# A nanobody against an archease domain

A glutamate on a surface loop is the most distinctive residue of this site, a negative charge beside a patch of leucine, isoleucine and valine side chains. It belongs to an archease domain-containing protein from a Caldisericota bacterium, and the binder was a 121-residue nanobody. All structures and outcomes here were computed, and none was measured.

Target sequence: MPIEEIKHTADIGIKVTGNSIEEVFSEAAKGVVNVAIEGKVEGDEEVHSFEFNGDTKEDLLVEWLNEVLYFLYEKGLVFKNLKKIVFVGEKVMIEAKFLKPENINYLLEIKSATYHNLKIEEKGKGFEVTVIFDT

Starting nanobody: QVQLVESGGGLVQAGGSLRLSCAASGFTAKNYIMAWYRQAPGKEREWVAAIVSINGTRRYADSVKGRFTISRDNAKNTVYLQMNSLKPEDTAVYYCNVKIFTIEEPIQRYWGQGTQVTVSA

Here is the predicted structure of the unmutated complex.
């Protein structure tokens, strides 16, 4: 039988850098949108607030990115930028701007951010992380 | 370094066809998205079509759906845009674009220099 009867799902990874952990959270959300969709995104702006709890910054990042993915695929809301992000103890509080377009040109189905080799590392004057996504 | 070179533009009568090519070089990443954009004089650059390397998914802007077909030749690292049933409204400079995402470097986006497509009434 031809090989095309066996579907292969490939994971997608992105590398994110920032001058702060806060910037890493912003750039990671922009990065996943950049991979997932194409074309100009226009629409009404919406501001949404989030609170996540986690033992580590990595836990909080996964929660954040999975919420960004939920908004993208289930609500049709495209992350644009952070307005505010504050880390307090084991939680992060996020206020973020999204766009509500009439149509979204989805290129990939990204199911979730994963913990595979997930580590936010300090490099020189900044931070970096590689995030692997289940597709 | 990453380079994208478009070719195949020209002057064509409405209803005609053109095939654009984008030769890509200077990267070895497996995960990337190649796309065509276009820009008419005095207008913003707009997305036309995209192809995803990892799964071959193809997507089109509504204005070209059914008329344009994007394709890729992996052996030559070349992306094509077959443009059929051309309209004067398709007149623009067409740009090739690549988004490269790897675990080694942040997401990078590169543009070609563009190729002119002119559709006469």

Numbering runs sequentially along each chain and follows no antibody scheme. In the starting model, the binder's CDR3 lay across the target's strands and the helix bearing Asn34 and Val35, while CDR2 covered target Leu107. Binder Tyr37, Lys99 and Arg109 converged on the target's glutamate, Glu38.

## 1. Asn31Val/Ile54Tyr/Lys99Ala/Glu105Gln

Binder Lys99, in CDR3, formed a salt bridge with target Glu38 and hydrogen bonds to Asn34 and the Ile37 backbone. Ile54, in CDR2, packed against target Ile12, while Asn31 grazed Asp11 and Ile12, and Glu105 grazed Lys15.

The variant scored far below the starting design and could not be placed reliably on the target. Losing the lysine's polar network was the likeliest cause, though the substitutions were not tested separately.

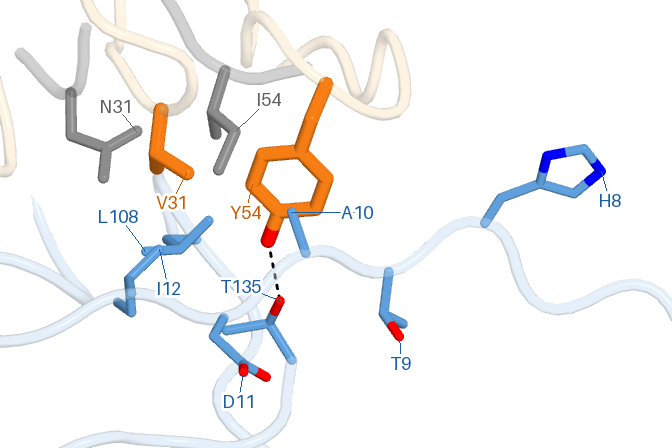
Ile54Tyr and Asn31Val near target Asp11, Ile12 and Leu108, with old side chains in gray, new ones in orange and target residues in blue. In every panel, a dashed line is a polar contact in that particular model; some don't hold up in repeat predictions, and the text doesn't count them.

## 2. Phe101Tyr/Thr102Asn/Ile103Pro/Ile107Tyr

In CDR3, Phe101 rested on target Ile12 and Val35, and Thr102 brushed Gly13 through Lys15. Ile103 met target Thr130 through packing and a backbone hydrogen bond, and Ile107 lay against Ile14, Gly31 and Asn34.

The set was predicted to bind much worse, with no dependable pose. Proline lacks an amide hydrogen and restricts the backbone, and tyrosine may have been too large at 107; either could have unseated the loop.

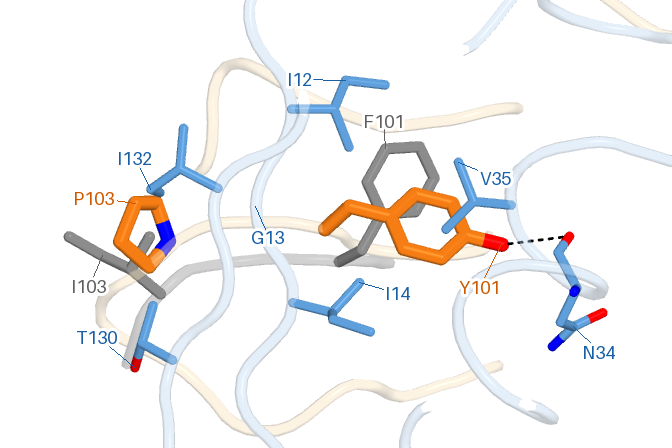
Phe101Tyr and Ile103Pro beside target Ile12, Val35 and Thr130.

## 3. Lys99Ala/Phe101Ala/Ile107Val/Arg109Phe

Binder Lys99 and Arg109 supplied the salt bridges to target Glu38, while Phe101 covered Ile12 and Val35 and Ile107 leaned on the helix and Ile14.

This variant fell far below the starting design, and its position on the target was unresolved. Stripping the positive charges from Glu38 and the ring from Val35 probably left CDR3 little to hold.

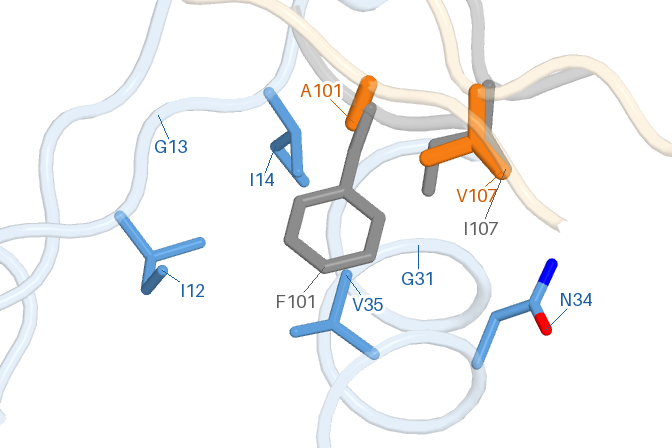
Ile107Val and Phe101Ala against target Ile12, Ile14, Asn34 and Val35.

## 4. Ala50Met/Ile103Gln

Ala50, in CDR2, sat against target Leu107, and Ile103 against target Thr130.

The pair underperformed badly in silico and yielded no trustworthy pose. Methionine may have overfilled the space beside Leu107, or glutamine may have been too polar to replace the isoleucine's packing.

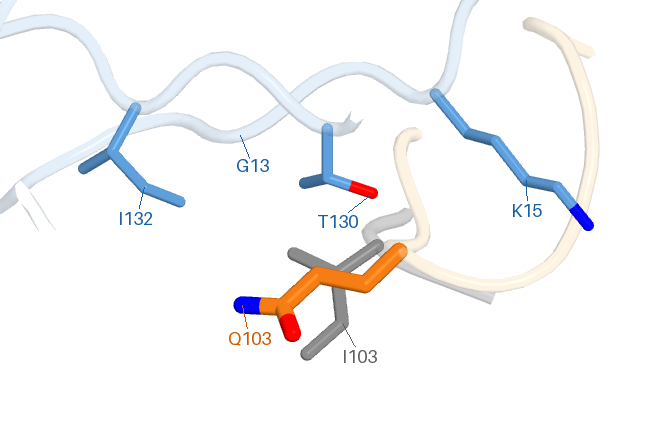
Ile103Gln near target Gly13, Lys15 and Thr130.

## 5. Lys30Glu/Thr102Ser/Glu104Asp/Arg109Asn

Lys30, in CDR1, had no steady contact, and Thr102 only skimmed the target strand. Glu104 hydrogen-bonded through its backbone to target Lys15, and Arg109 paired with Glu38.

The variant scored about level with the starting design and was not kept. Asp104 retained the backbone bond, Ser102 still skimmed the strand, and Glu30 stayed clear. Asn109 lost the salt bridge, while binder Ile33 gained packing on target Val35. The Arg109 bridge thus seemed dispensable, unless other changes offset its loss.

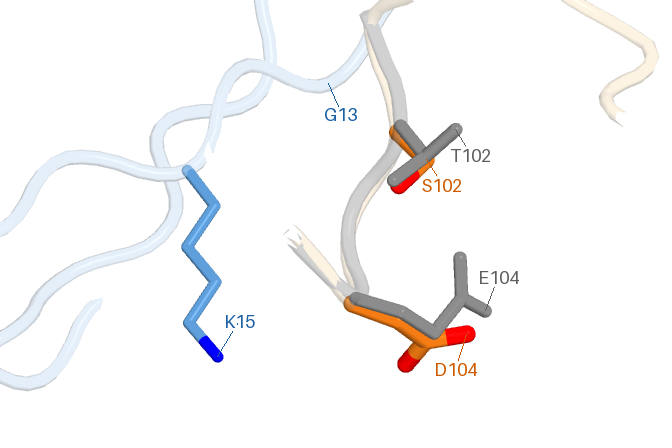
Thr102Ser and Glu104Asp beside target Gly13 and Lys15.

## 6. Phe101Trp/Thr102Ser

Phe101 spanned target Ile12 and Val35, and its neighbor Thr102 lay loosely along Gly13 through Lys15.

The pair was predicted to bind better and became the current lead. Trp101 packed on Val35 alone, and Ser102 formed a backbone-to-backbone hydrogen bond with target Lys15. Binder Ile103 gained contact with Gly13, while Ile107 left Ile14. Serine had not made that bond in variant 5, so the larger ring may have helped settle the loop against the strand.

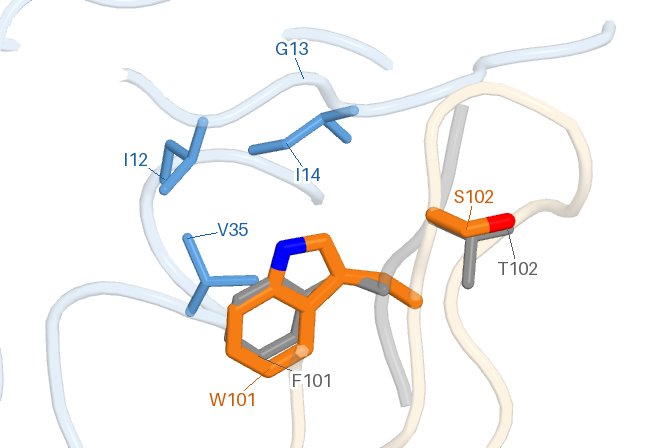
Phe101Trp and Thr102Ser among target Ile12, Gly13, Ile14 and Val35.

## 7. Asn31Thr/Val52Leu/Ile54Arg/Ile107Val

In the current lead, Asn31 made no lasting contact. Val52 packed on target Leu107 and Leu108, Ile54 on Leu108, and Ile107 on Asn34.

The variant outperformed the lead in silico and replaced it, carrying all its substitutions forward. Arg54 hydrogen-bonded to the target's Ala10 backbone and C-terminal Thr135. Leu52 and Val107 kept their predecessors' partners, and Thr31 stayed free. Binder Ala50 gained packing on Glu38, and binder Glu44 no longer sat near the like charge of target Glu42. A long hydrogen-bond donor plausibly suited this polar edge, but the gain could not be assigned to Arg54 alone.

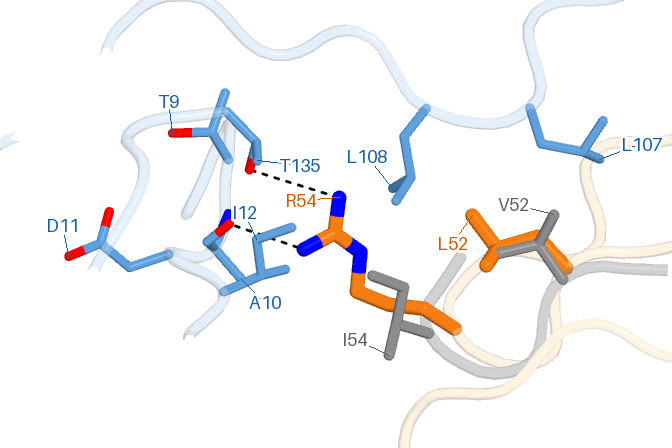
Ile54Arg and Val52Leu near target Ala10, Leu107, Leu108 and Thr135.

## 8. Lys30Glu

This substitution reversed the charge of CDR1's Lys30, which had no stable partner on the target.

It scored above the current lead and took its place. Glu30 also made no steady contact, and the only gain was packing between binder Lys99 and target Glu38. The contacts did not explain the result, so any effect was presumably indirect.

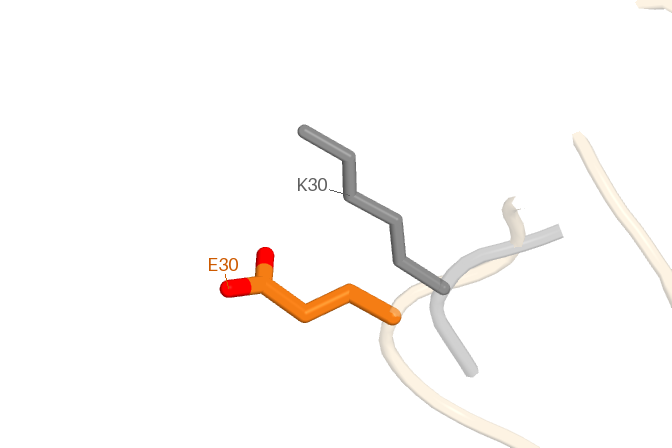
Lys30Glu, with no target residue close enough to be drawn.

## 9. Arg59Trp/Val107Gln

Arg59, in CDR2, lay along target Asn105 and Leu107 and hydrogen-bonded to the Tyr106 backbone. Val107 packed on target Asn34 and Val35.

The pair was predicted to destabilize the complex severely, and no reliable pose emerged. A rigid indole could hardly mimic arginine's flexible reach, and glutamine put a polar group into a packing position. Either might have been responsible.

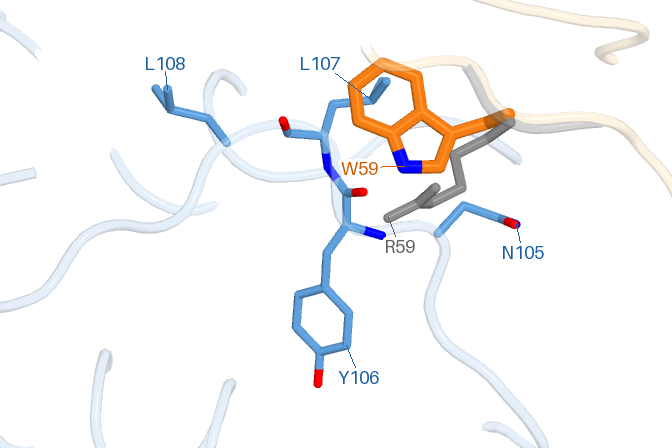
Arg59Trp beside target Asn105, Tyr106, Leu107 and Leu108.

## 10. Thr31Asn/Leu52Val/Trp101Tyr/Glu104Tyr

Thr31 was free of the target, Leu52 touched Leu107 and Leu108, Trp101 rested on Val35, and the Glu104 backbone bonded to Lys15.

The variant scored far below the current lead. Asn31 remained free, Val52 reached only Leu108, Tyr101 packed on Ile12 and Val35, and Tyr104 kept the backbone bond. Binder Arg54 traded its Thr135 bond for packing on Ile12, Thr57 left Leu107, and Glu44 again approached target Glu42. A loosened CDR2 may have contributed, though no single substitution could be blamed.

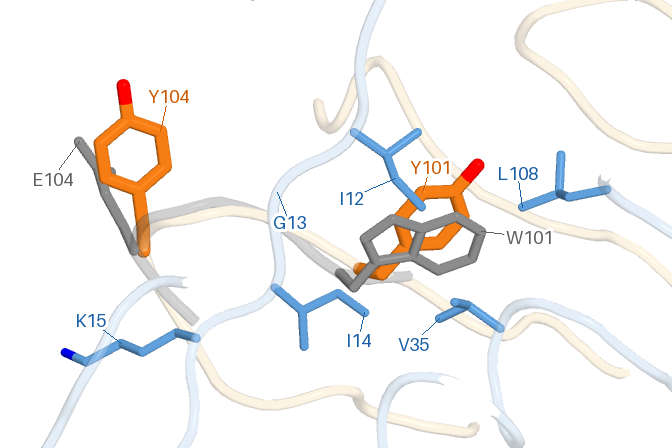
Trp101Tyr and Glu104Tyr near target Ile12, Lys15 and Val35.

## 11. Ala35Tyr

Ala35, at the end of CDR1, made only glancing contact with target Glu38.

Tyrosine was predicted to bind far worse, and the model found no convincing pose. The ring probably crowded the space where Glu38 met its binder partners.

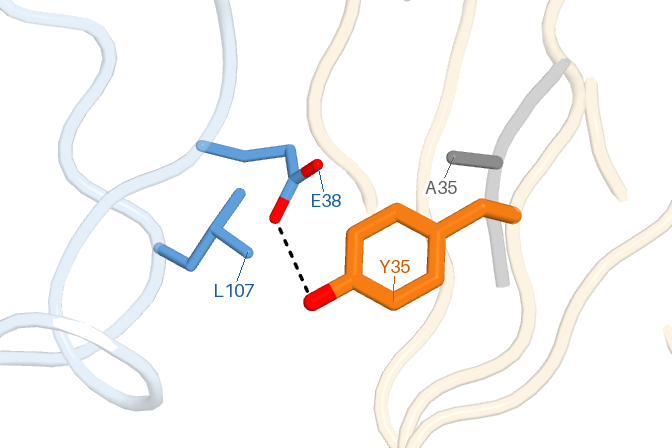
Ala35Tyr beside target Glu38 and Leu107.

## 12. Trp101Tyr

Here the only change was at Trp101, whose indole packed on target Val35.

The variant underperformed the current lead by a wide margin. Yet Tyr101 touched Ile12, Val35 and Leu108 and hydrogen-bonded to the Val35 backbone. Elsewhere, binder Lys99 lost a hydrogen bond to Asn34, Ala50 left Glu38, and Arg59 left Asn105. Since phenylalanine had been tolerated earlier, accommodating the hydroxyl may have shifted the binder at its neighbors' expense. This substitution could also account for much of variant 10's decline.

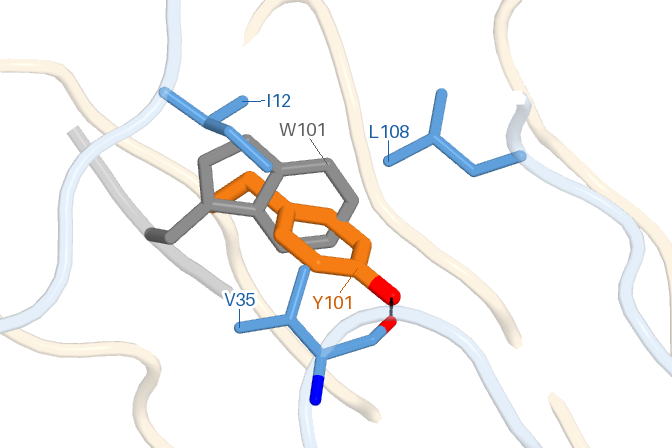
Trp101Tyr among target Ile12, Val35 and Leu108.

## 13. Thr57Phe

Thr57, in CDR2, packed against target Leu107.

Phenylalanine scored below the current lead. It still touched Leu107, and binder Ala35 gained packing on Glu38, but Arg59 lost its packing on Asn105 and Lys99 its packing on Glu38. Binder Glu44 also moved near target Glu42. The bulkier ring may have nudged the whole interface.

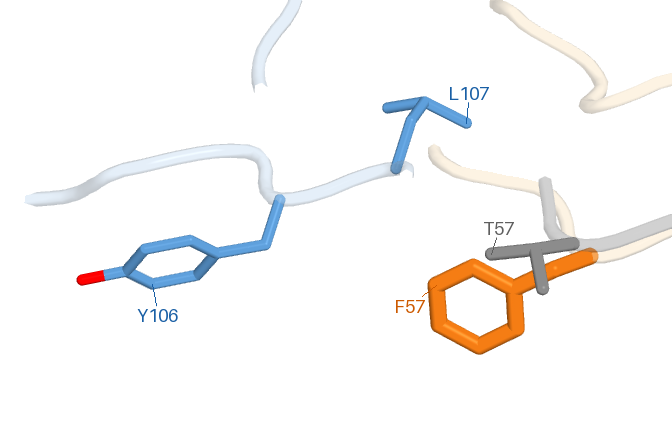
Thr57Phe next to target Tyr106 and Leu107.

## 14. Thr57Ser

Serine removed a methyl group from the same threonine, which lay against target Leu107.

The variant was predicted to bind worse than the current lead. Ser57 hardly reached Leu107, and binder Lys99 again lost its packing on Glu38. With both a larger and a smaller residue disfavored, threonine appeared to match the gap.

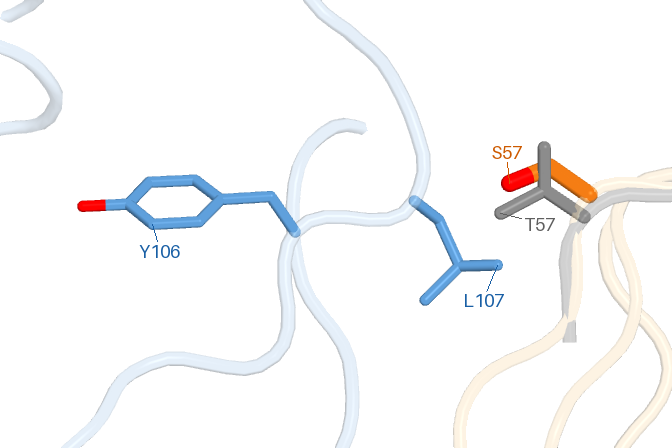
Thr57Ser next to target Tyr106 and Leu107.

## 15. Ser102Ile

Ser102, in CDR3, shared a backbone-to-backbone hydrogen bond with target Lys15.

Isoleucine was predicted to destabilize the complex greatly and left the pose undetermined. Serine and threonine had both fitted here, so the larger, nonpolar side chain may have kept the loop from lying against the strand.

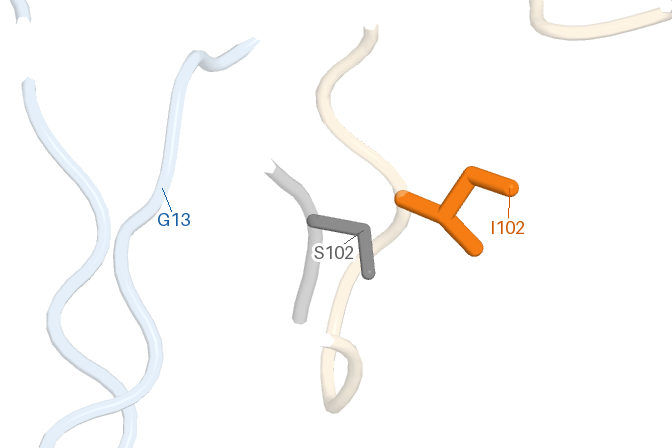
Ser102Ile beside target Gly13.

## The best design

Variant 8 was the best overall, scoring far above the start with a confidently modelled interface. It carried Lys30Glu/Asn31Thr/Val52Leu/Ile54Arg/Phe101Trp/Thr102Ser/Ile107Val.

Final nanobody: QVQLVESGGGLVQAGGSLRLSCAASGFTAETYIMAWYRQAPGKEREWVAAILSRNGTRRYADSVKGRFTISRDNAKNTVYLQMNSLKPEDTAVYYCNVKIWSIEEPVQRYWGQGTQVTVSA

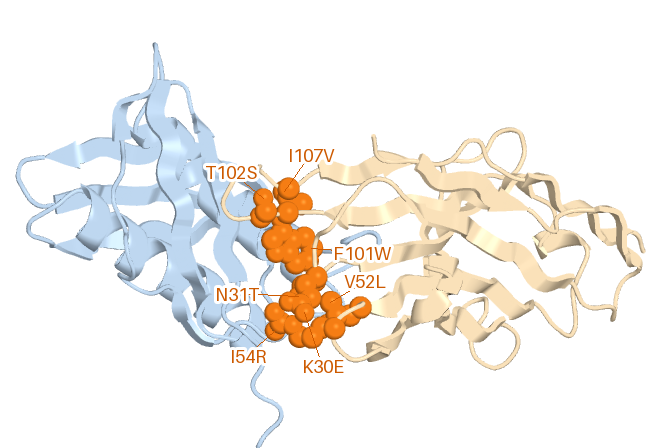
The final complex, with the target in pale blue, the binder in pale orange and side chains that differ from the start as orange spheres.

## What this target wants

The predictions favored a binder that surrounded target Glu38, with Lys99 and Arg109 supplying charge, Tyr37 a hydrogen bond and Trp47 packing. Lys99 looked the more important charge, although it was never changed alone. Around target Leu107, they favored closely fitted side chains at binder Ile33, Ala50, Leu52 and Thr57, with Arg59 bonding to the adjacent backbone and Arg54 reaching Thr135.

In CDR3, the preference was for tryptophan at 101 over target Val35, a small residue at 102, and aliphatic residues at 103 and 107, with the backbone of 102 to 104 bonded to target Lys15 and Thr130. Glutamate was favored at 30 despite making no steady contact.

Taken singly, the substitutions to avoid were tyrosine at 35 or 101, isoleucine at 102, and phenylalanine or serine at 57. Added bulk at 50 and the loss of Lys99 or Arg59 were suspect, but only from combinations. Extra contacts at one position did not improve predicted binding when they came with losses around Glu38 and Asn34.